# Fitting an antibody to the Veg protein

An aspartate sits just after a lysine in the flexible-looking, highly charged tail of the Veg protein from Bacillota. That tail and the neighboring strands and loops form the site for the antibody Fv examined here. All complexes are computer models, so the structures and binding outcomes are predictions rather than measurements.

Target sequence: MREIGQSIVEAKARVQKIVGIPVLVKINGGRGKSSLYHGKVTALFPSIFTVELEGGEKRTFSYSDVHTKNVLFLKSKDSD

Starting antibody: VH: EVQLQQSGPELVKPGASVKISCKASGYTFTDYRMNWMKQSPEKSLEWIGEIKPKKDKTTDNQKFKAKATLTVDKSSSTAYMQLKSLTSEDSAVYYCARGTGAYWGQGTSVTVSS VL: DIVLTQSPASLAVSLGQRATISCRASESLIEYDYNELQWYQQKPGQPPKVLIYAAQYPASGVPARFSGSGSGTDFSLNIHPVEEDDIAMYFCQQKLKPPYTFGGGTKLEIK

Modelled complex:
């Protein structure tokens, strides 16, 4: 099964494509809990990136978080 | 800080037209759709339509298609709604809102008096 | 057009108790894995403000006492415990397809 290294490269590429684009951000918590926010990816770094949520809160995620689906990015119906 | 600032109250006669403005600040205007709503005195809300500022493309509620025209001026980050052929049934508070619903203008009261 | 029927039109709740507001849609609001329903709060003298996205997800900064539930055609907004700051009109809106219609509204009062 192709796993972590290739999926992290794919995760980084996906995040790069959505920088500055309004998206839905789904954050999966423990025990099946999840949160859903409008937001944007605002900065990229080698191992992590930042997301600004609607309302001004800033969050930091790793590309591993994208690979493990702890954070997902979905198309927003309210953009452009 | 995101803000939507609407133009002031309008008192007009039947048959007139008004153009309501909605000035956006604190975000990239072309990133989000702008919505317009009507709130009647009994508090009911109606969706008039939305405009995609980047493409200058609207989706209108058929009920309001002959009444309201939505436009944008990207250079001033301002959305406009023109209401024409006003009647007393058009008396309401009108809101602009960024498409997500998190940010609304303060509302513009339109009163049509005979 | 999708019709949203809210009930009750008005309710009075004691501080600390639970308020439950219903919204019923004339057709299913499911698109993919999400229910396209939003809840709004409108306090006296203010514009509406979104509380809940996709039937169940609180917007950023919304207190935990607000929760949304339901699927398909039947939805609820719960407020528990009710506080004085919650005196407002509450609206549901469907975001499935244009025209994006609203429910008729529910007035919450403290008794």
């Amino acid at each position: 099964m192709r796993e972590i290294g290739q999926s992290i490269v794919e995760a980084k590429a996906r995040v790069q494509k959505i920088v500055g684009i309004p998206v839905l951000v789904k954050i999966n918590g423990g025990r099946g809990k999840s949160s859903l926010y409008h937001g944007k990816v605002t900065a990229l770094f080698p191992s992590i990136f930042t997301v600004e949520l609607e309302g001004g809160e800033k969050r930091t995620f790793s590309y591993s978080d994208v690979h493990t689906k702890n954070v997902l990015f979905l198309k927003s119906k309210d953009s452009d | 800080e995101v803000q939507l600032q609407q133009s002031g109250p309008e008192l007009v006669k039947p048959g007139a037209s008004v153009k309501i403005s909605c000035k956006a600040s604190g975000y990239t205007f072309t990133d989000y759709r702008m919505n317009w709503m009507k709130q009647s005195p009994e508090k009911s809300l109606e969706w008039i339509g939305e405009i995609k500022p980047k493409k200058d493309k609207t989706t209108d509620n058929q009920k309001f298609k002959a009444k309201a025209t939505l436009t944008v001026d990207k250079s001033s980050s301002t959305a406009y709604m023109q209401l024409k052929s006003l009647t007393s049934e058009d008396s309401a508070v009108y809101y602009c809102a960024r498409g997500t619903g998190a940010y609304w203008g303060q509302g513009t009261s339109v009163t049509v008096s005979s | 057009d999708i019709v949203l029927t809210q009930s009750p039109a008005s309710l009075a709740v004691s501080l600390g108790q639970r308020a439950t507001i219903s919204c019923r849609a004339s057709e299913s609001l499911i698109e993919y894995d999400y229910n396209e329903l939003q809840w709004y709060q409108q306090k006296p003298g203010q514009p509406p403000k979104v509380l809940i996205y996709a039937a169940q997800y609180p917007a950023s900064g919304v207190p935990a006492r607000f929760s949304g539930s339901g699927s398909g055609t039947d939805f609820s907004l719960n407020i528990h415990p009710v506080e004085e700051d919650d005196i407002a009109m509450y609206f549901c809106q469907q975001k499935l397809k244009p025209p994006y219609t609203f429910g008729g509204g529910t007035k919450l009062e403290i008794k």

Numbering is sequential along each chain, and residues with no heavy-chain or light-chain label belong to the target. Each round is compared with the reference, the best design so far, which is initially the starting antibody.

## The heavy-chain CDR3 and its surroundings

What happens with heavy-chain G to E at position 99 and light-chain S to N at position 60? The pair is computed to be strongly unfavorable, and no reliable complex emerges. Heavy-chain G99 only grazes D78, while light-chain S60 rests against Y37. A glutamate beside D78 could bring like charges together, though either mutation may be responsible.

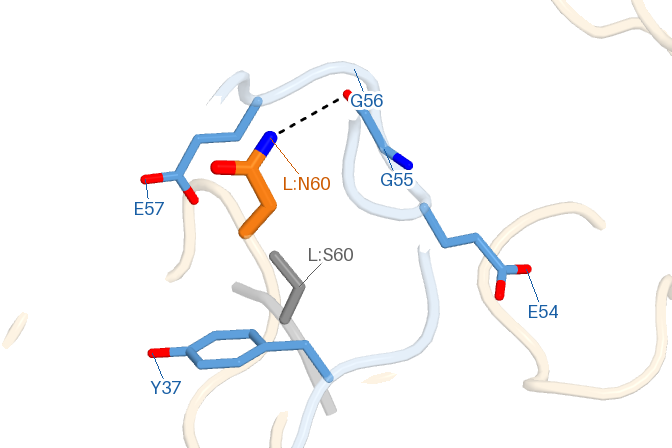
Light-chain S to N at position 60 near target Y37 and E54, with the old side chain gray, the new one orange and target residues blue. The close-ups each come from a single predicted structure, whose polar contacts are dashed; only those that persist from model to model count as bonds in the text.

How does heavy-chain T to F at position 100 fare alongside light-chain L to K at position 96? The computed effect is neutral, so the reference stays. The threonine packs against H38, E54 and D78 and hydrogen-bonds to E54. Phenylalanine, lacking a hydroxyl, instead leans on K77 and makes a backbone hydrogen bond to D78. Light-chain position 96 keeps its backbone bond to K77. Elsewhere, salt bridges to E54 and D78 give way to other contacts with those residues, suggesting an even trade.

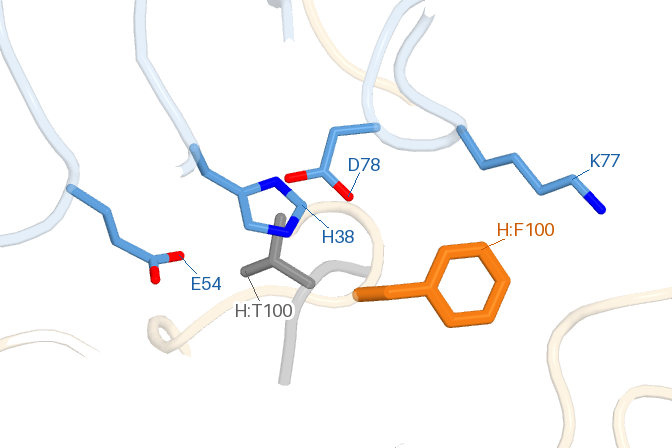
Heavy-chain T to F at position 100, with target H38, E54, K77 and D78.

What of heavy-chain G to S at position 99, combined with light-chain Y to D at position 32, Q to K at position 56 and L to V at position 96? This set is also computed to be neutral and is not kept. The serine hydrogen-bonds to D78, including its backbone, but the valine loses the backbone bond to K77, so gain and loss may cancel. Light-chain positions 32 and 56 make no lasting target contact before or after.

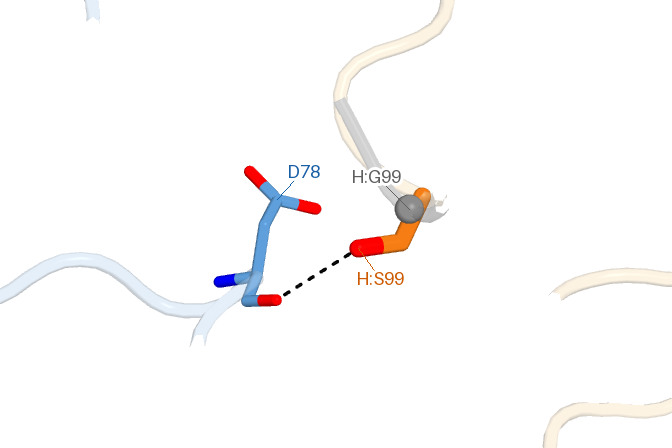
Heavy-chain G to S at position 99, with target D78.

## The heavy-chain CDR1 and CDR2

What follows from heavy-chain Y to T at position 32 and light-chain Y to T at position 34? The result is computed to be strongly unfavorable, with no dependable binding pose. The heavy-chain tyrosine lies against P22, and the light-chain one covers L74 and hydrogen-bonds to K26. Threonine is probably too short to replace a ring at one or both sites.

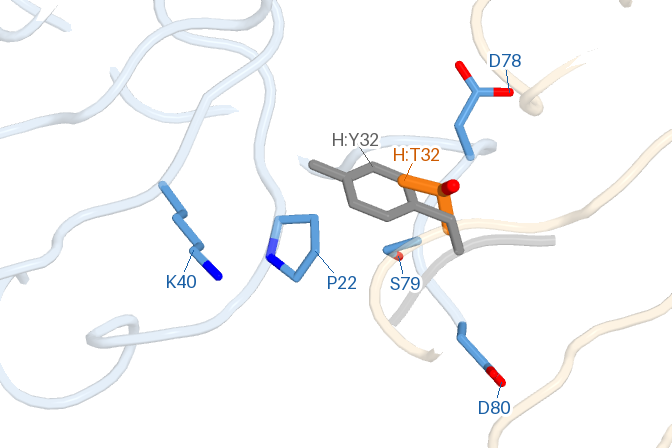
Heavy-chain Y to T at position 32, with target P22, K40 and D78.

How does the interface respond to heavy-chain R to L at position 33 and K to H at position 52? These mutations are computed to be highly unfavorable, leaving the pose uncertain. Heavy-chain R33 hydrogen-bonds along the target backbone from K77 to S79, and heavy-chain K52 lies against D80. Leucine has no side-chain donors, and the pair removes positive charge beside an acidic tail, either of which could matter.

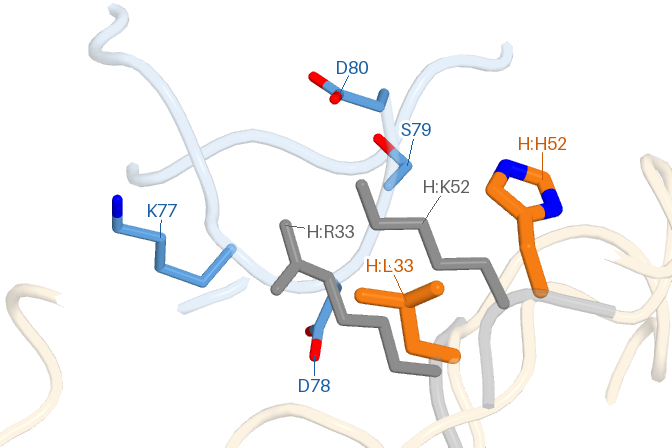
Heavy-chain R to L at position 33 and K to H at position 52, with target K77 through D80.

What do heavy-chain K to R at position 54 and G to S at position 99 do together? They are computed to be favorable and enter the reference. The lysine has no stable target contact, whereas the arginine makes a backbone hydrogen bond to D80. The serine again packs and hydrogen-bonds against D78, its small hydroxyl suiting a carboxylate. Both plausibly secure the tail, but their contributions cannot be separated.

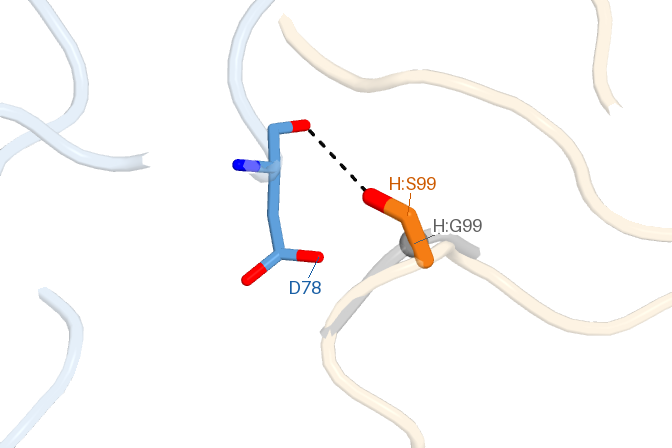
Heavy-chain G to S at position 99, beside target D78.

## The light-chain CDR3 and CDR1

What is the effect of light-chain Y to L at position 100? It is computed to be favorable and is carried forward. Neither side chain holds a contact with the target, although heavy-chain K52 settles back against D80. The benefit may be indirect, and the contacts do not establish its cause.

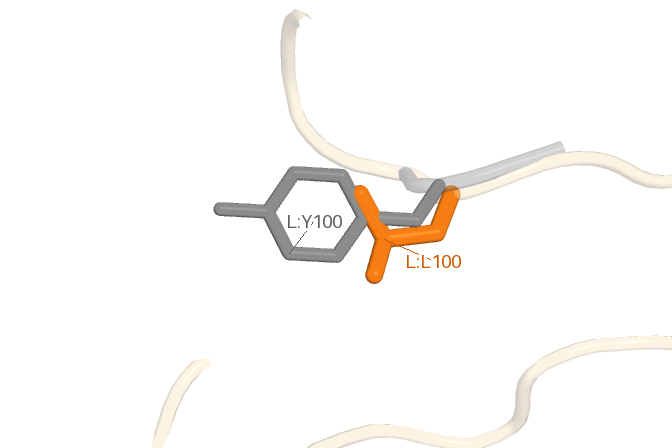
Light-chain Y to L at position 100, with no target residue near enough to draw.

What comes of heavy-chain K to R at position 52 and T to P at position 100, plus light-chain E to Y at position 36 and L to K at position 96? Together they are computed to be strongly unfavorable, and the model finds no convincing pose. The original residues touch D80, the H38 and E54 patch, and K77. Proline removes the hydroxyl facing E54 and constrains the loop, making it one suspect among several.

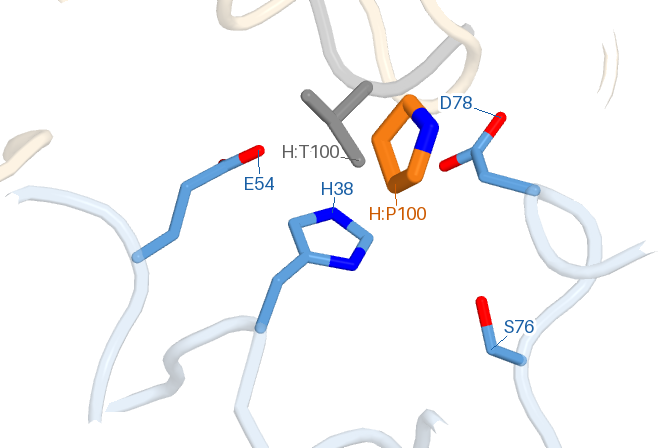
Heavy-chain T to P at position 100, with the variant laid onto the earlier design's pose near target H38, E54 and D78.

And light-chain E to Y at position 36 alone? This mutation is computed to be strongly unfavorable. The tyrosine packs against K77, which the glutamate only brushes, but heavy-chain Y32 and R33 lose contacts with D78 and heavy-chain P53 leaves D80. In this setting, the ring may nudge the tail away from the heavy chain.

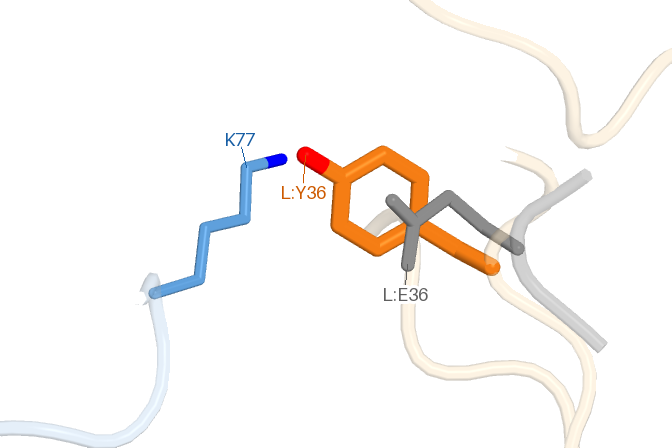
Light-chain E to Y at position 36, with target K77.

What does light-chain K to R at position 95 bring? Its computed effect is strongly unfavorable. Both residues form a salt bridge with D78 and a backbone hydrogen bond to K77, but heavy-chain Y32 no longer packs on D78. The broader arginine tip may fit poorly, though so small a contact change hardly explains the drop.

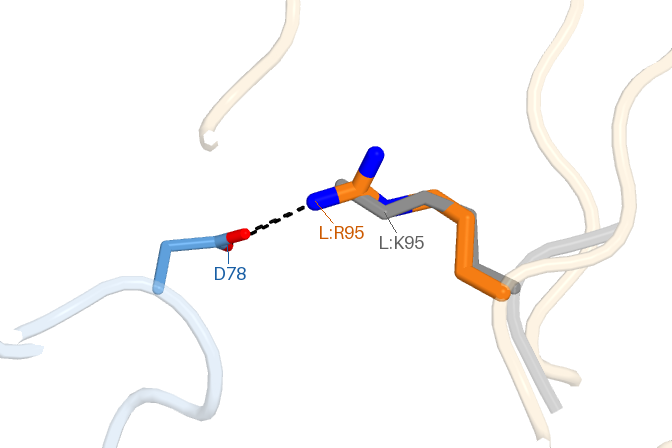
Light-chain K to R at position 95, with target D78.

How do heavy-chain D to H at position 31 and Y to M at position 32 fare with light-chain Y to L at position 53 and K to R at position 95? The combination is computed to be highly unfavorable and yields no trustworthy pose. The replacements remove the acid paired with K40, the ring against P22 and D78, and the ring that packs on H38 and hydrogen-bonds to E54. Since the arginine is already costly alone, the others' share is unknown.

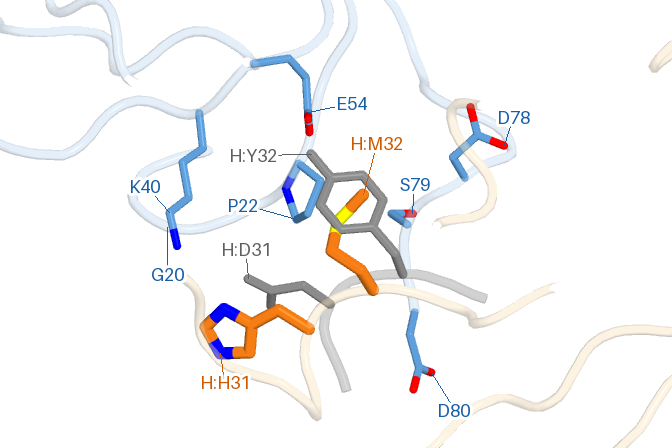
Heavy-chain D to H at position 31 and Y to M at position 32, with target P22, K40, D78 and D80.

What about heavy-chain R to K at position 98, with light-chain Y to L at position 34, E to Y at position 36 and L to K at position 96? The set is computed to be favorable and becomes the reference. Heavy-chain K98 preserves the salt bridge to E54, although nearby residues shed some contacts. Light-chain L34 gives up the bond to K26 but keeps nonpolar packing on L74, while light-chain Y36 packs on K77 and light-chain K96 retains its backbone bond there. The tyrosine that hurts alone is accommodated here, perhaps because its smaller neighbor leaves room.

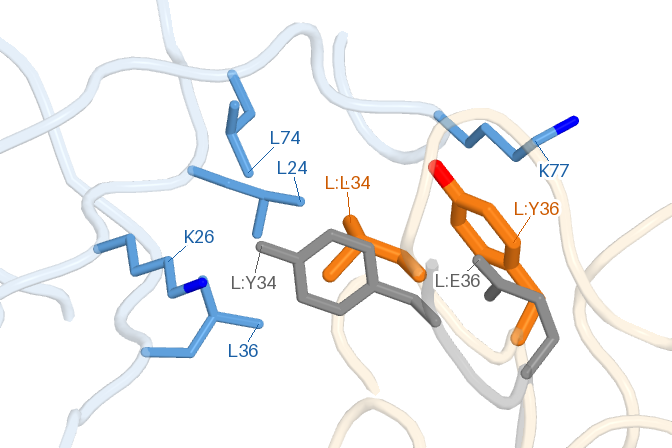
Light-chain Y to L at position 34 and E to Y at position 36, with target K26, L74 and K77.

## Around E54 and the target's tail

What results from heavy-chain T to R at position 100? The change is computed to be strongly unfavorable. Arginine abandons the threonine's contacts with H38 and E54 and hydrogen-bonds to K77 and D78 instead. The light chain gains contacts with K75 but loses its Y53 bond to E54 and its packing on S34. Phenylalanine makes a similar move without penalty in an earlier design, so arginine's charge or reach may be the difficulty.

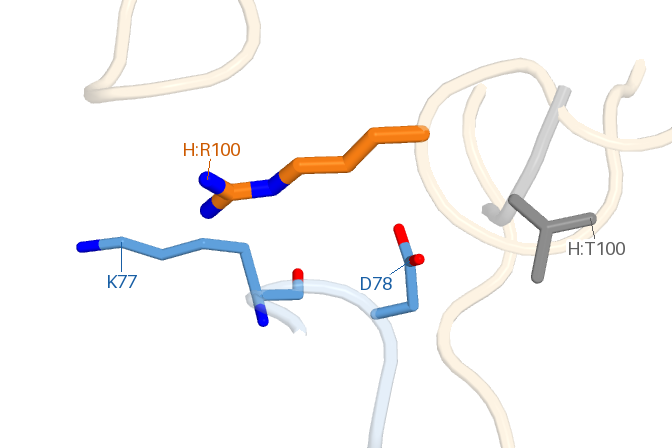
Heavy-chain T to R at position 100, with the old binder laid onto the new pose near target K77 and D78.

Where does light-chain Y to L at position 36 lead? It is computed to be neutral, and the tyrosine stays. Leucine makes only glancing contact with K77, suggesting that the ring's packing contributes little.

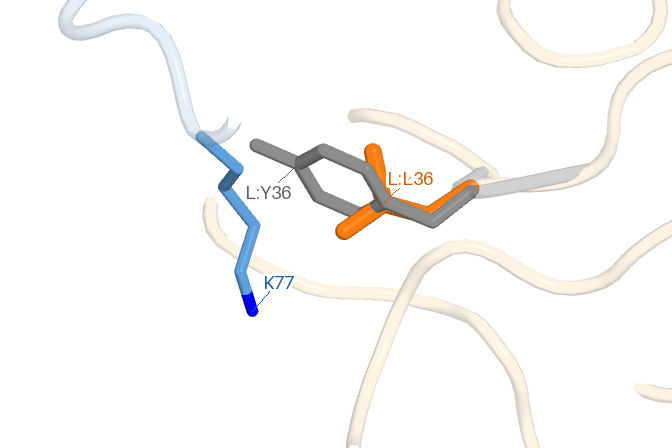
Light-chain Y to L at position 36, with target K77.

What happens with heavy-chain K to R at position 52 and R to S at position 54, plus light-chain Y to S at position 36 and Y to D at position 57? This round is computed to be unfavorable. Both heavy-chain replacements still engage D80, and heavy-chain K55 adds a salt bridge to it. However, light-chain S36 loses K77, and light-chain D57 touches only L36 where the tyrosine spans S34 through L36. Reduced strand coverage may outweigh the gains.

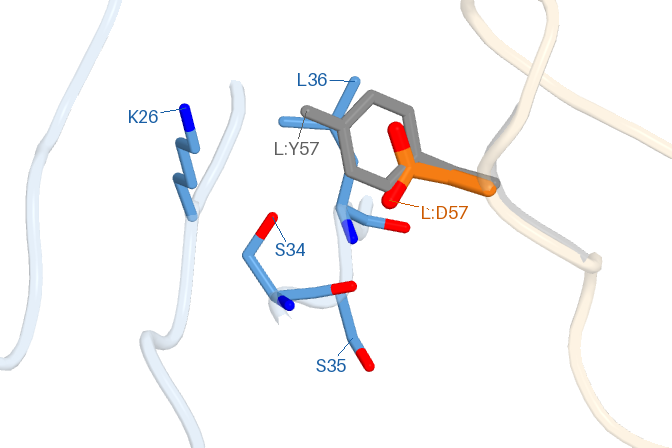
Light-chain Y to D at position 57, with target K26, S34, S35 and L36.

How do heavy-chain R to K at position 54, K to R at position 98 and S to G at position 99 work with light-chain Y to Q at position 36? They are computed to be strongly unfavorable. Heavy-chain K54 keeps the backbone bond to D80 but loses packing, and the glycine gives up the hydrogen bond to D78. The E54 salt bridge and K77 packing persist, while light-chain L34 leaves L74. Despite some recovered heavy-chain CDR3 contacts, a looser hold on the tail is a plausible explanation.

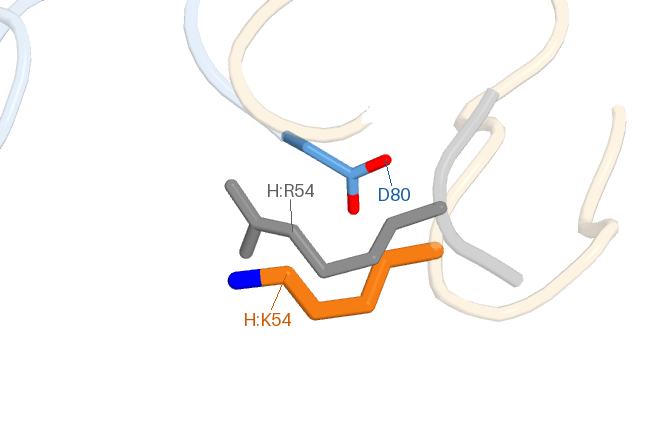
Heavy-chain R to K at position 54, with target D80.

What is the effect of heavy-chain P to A at position 53, K to E at position 98 and S to D at position 99, with light-chain E to G at position 31? The outcome is computed to be strongly unfavorable, without a credible pose. The original residues contact D80, E54, D78 and K77, respectively. The mutations remove salt-bridge partners of E54 and K77 and put acids opposite acids, so repulsion probably contributes.

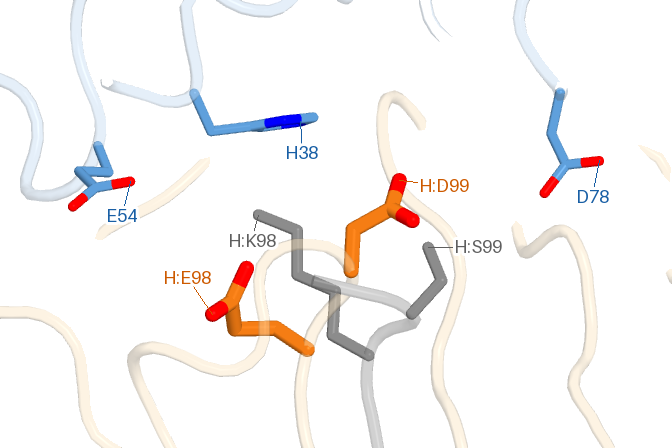
Heavy-chain S to D at position 99 and K to E at position 98, with target H38, E54 and D78.

## The whole interface

The best design carries heavy-chain R54, K98 and S99 with light-chain L34, Y36, K96 and L100. It is computed to be far more favorable than the start, and its interface is predicted with confidence.

Final antibody: VH: EVQLQQSGPELVKPGASVKISCKASGYTFTDYRMNWMKQSPEKSLEWIGEIKPRKDKTTDNQKFKAKATLTVDKSSSTAYMQLKSLTSEDSAVYYCAKSTGAYWGQGTSVTVSS VL: DIVLTQSPASLAVSLGQRATISCRASESLIEYDLNYLQWYQQKPGQPPKVLIYAAQYPASGVPARFSGSGSGTDFSLNIHPVEEDDIAMYFCQQKKKPPLTFGGGTKLEIK

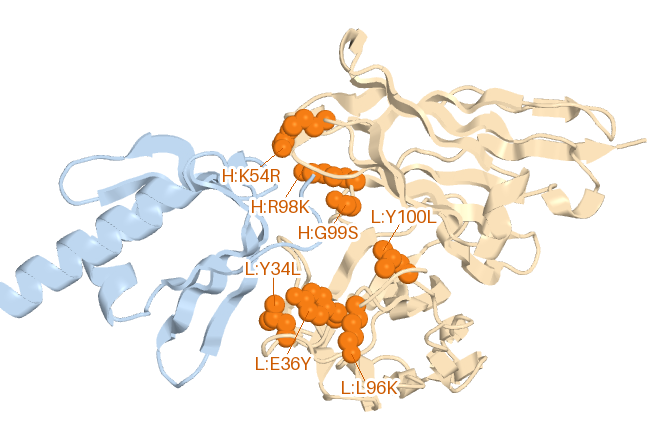
The final complex, with the target pale blue, the antibody pale orange and side chains that differ from the start as orange spheres.

The predictions favor holding the tail from K77 to D80 with hydrogen-bond donors and positive charge: heavy-chain R33, K52 and R54, a small serine at heavy-chain 99, and lysine rather than arginine at light-chain 95. E54 suits a basic residue at heavy-chain 98 and hydroxyls from heavy-chain T100 and light-chain Y53. Acids are best placed opposite lysines, with heavy-chain D31 at K40 and light-chain E31 at K77. The preferred designs also cover P22 with heavy-chain Y32, the S34 to L36 strand with light-chain Y57, and L74 with a sizable hydrophobic residue at light-chain 34.

The models argue against arginine at heavy-chain 100 and against introducing tyrosine at light-chain 36 without accompanying changes. More tentatively, since the evidence comes from grouped mutations, they disfavor acids facing E54 or D78, proline at heavy-chain 100, and short polar replacements for the packing tyrosines.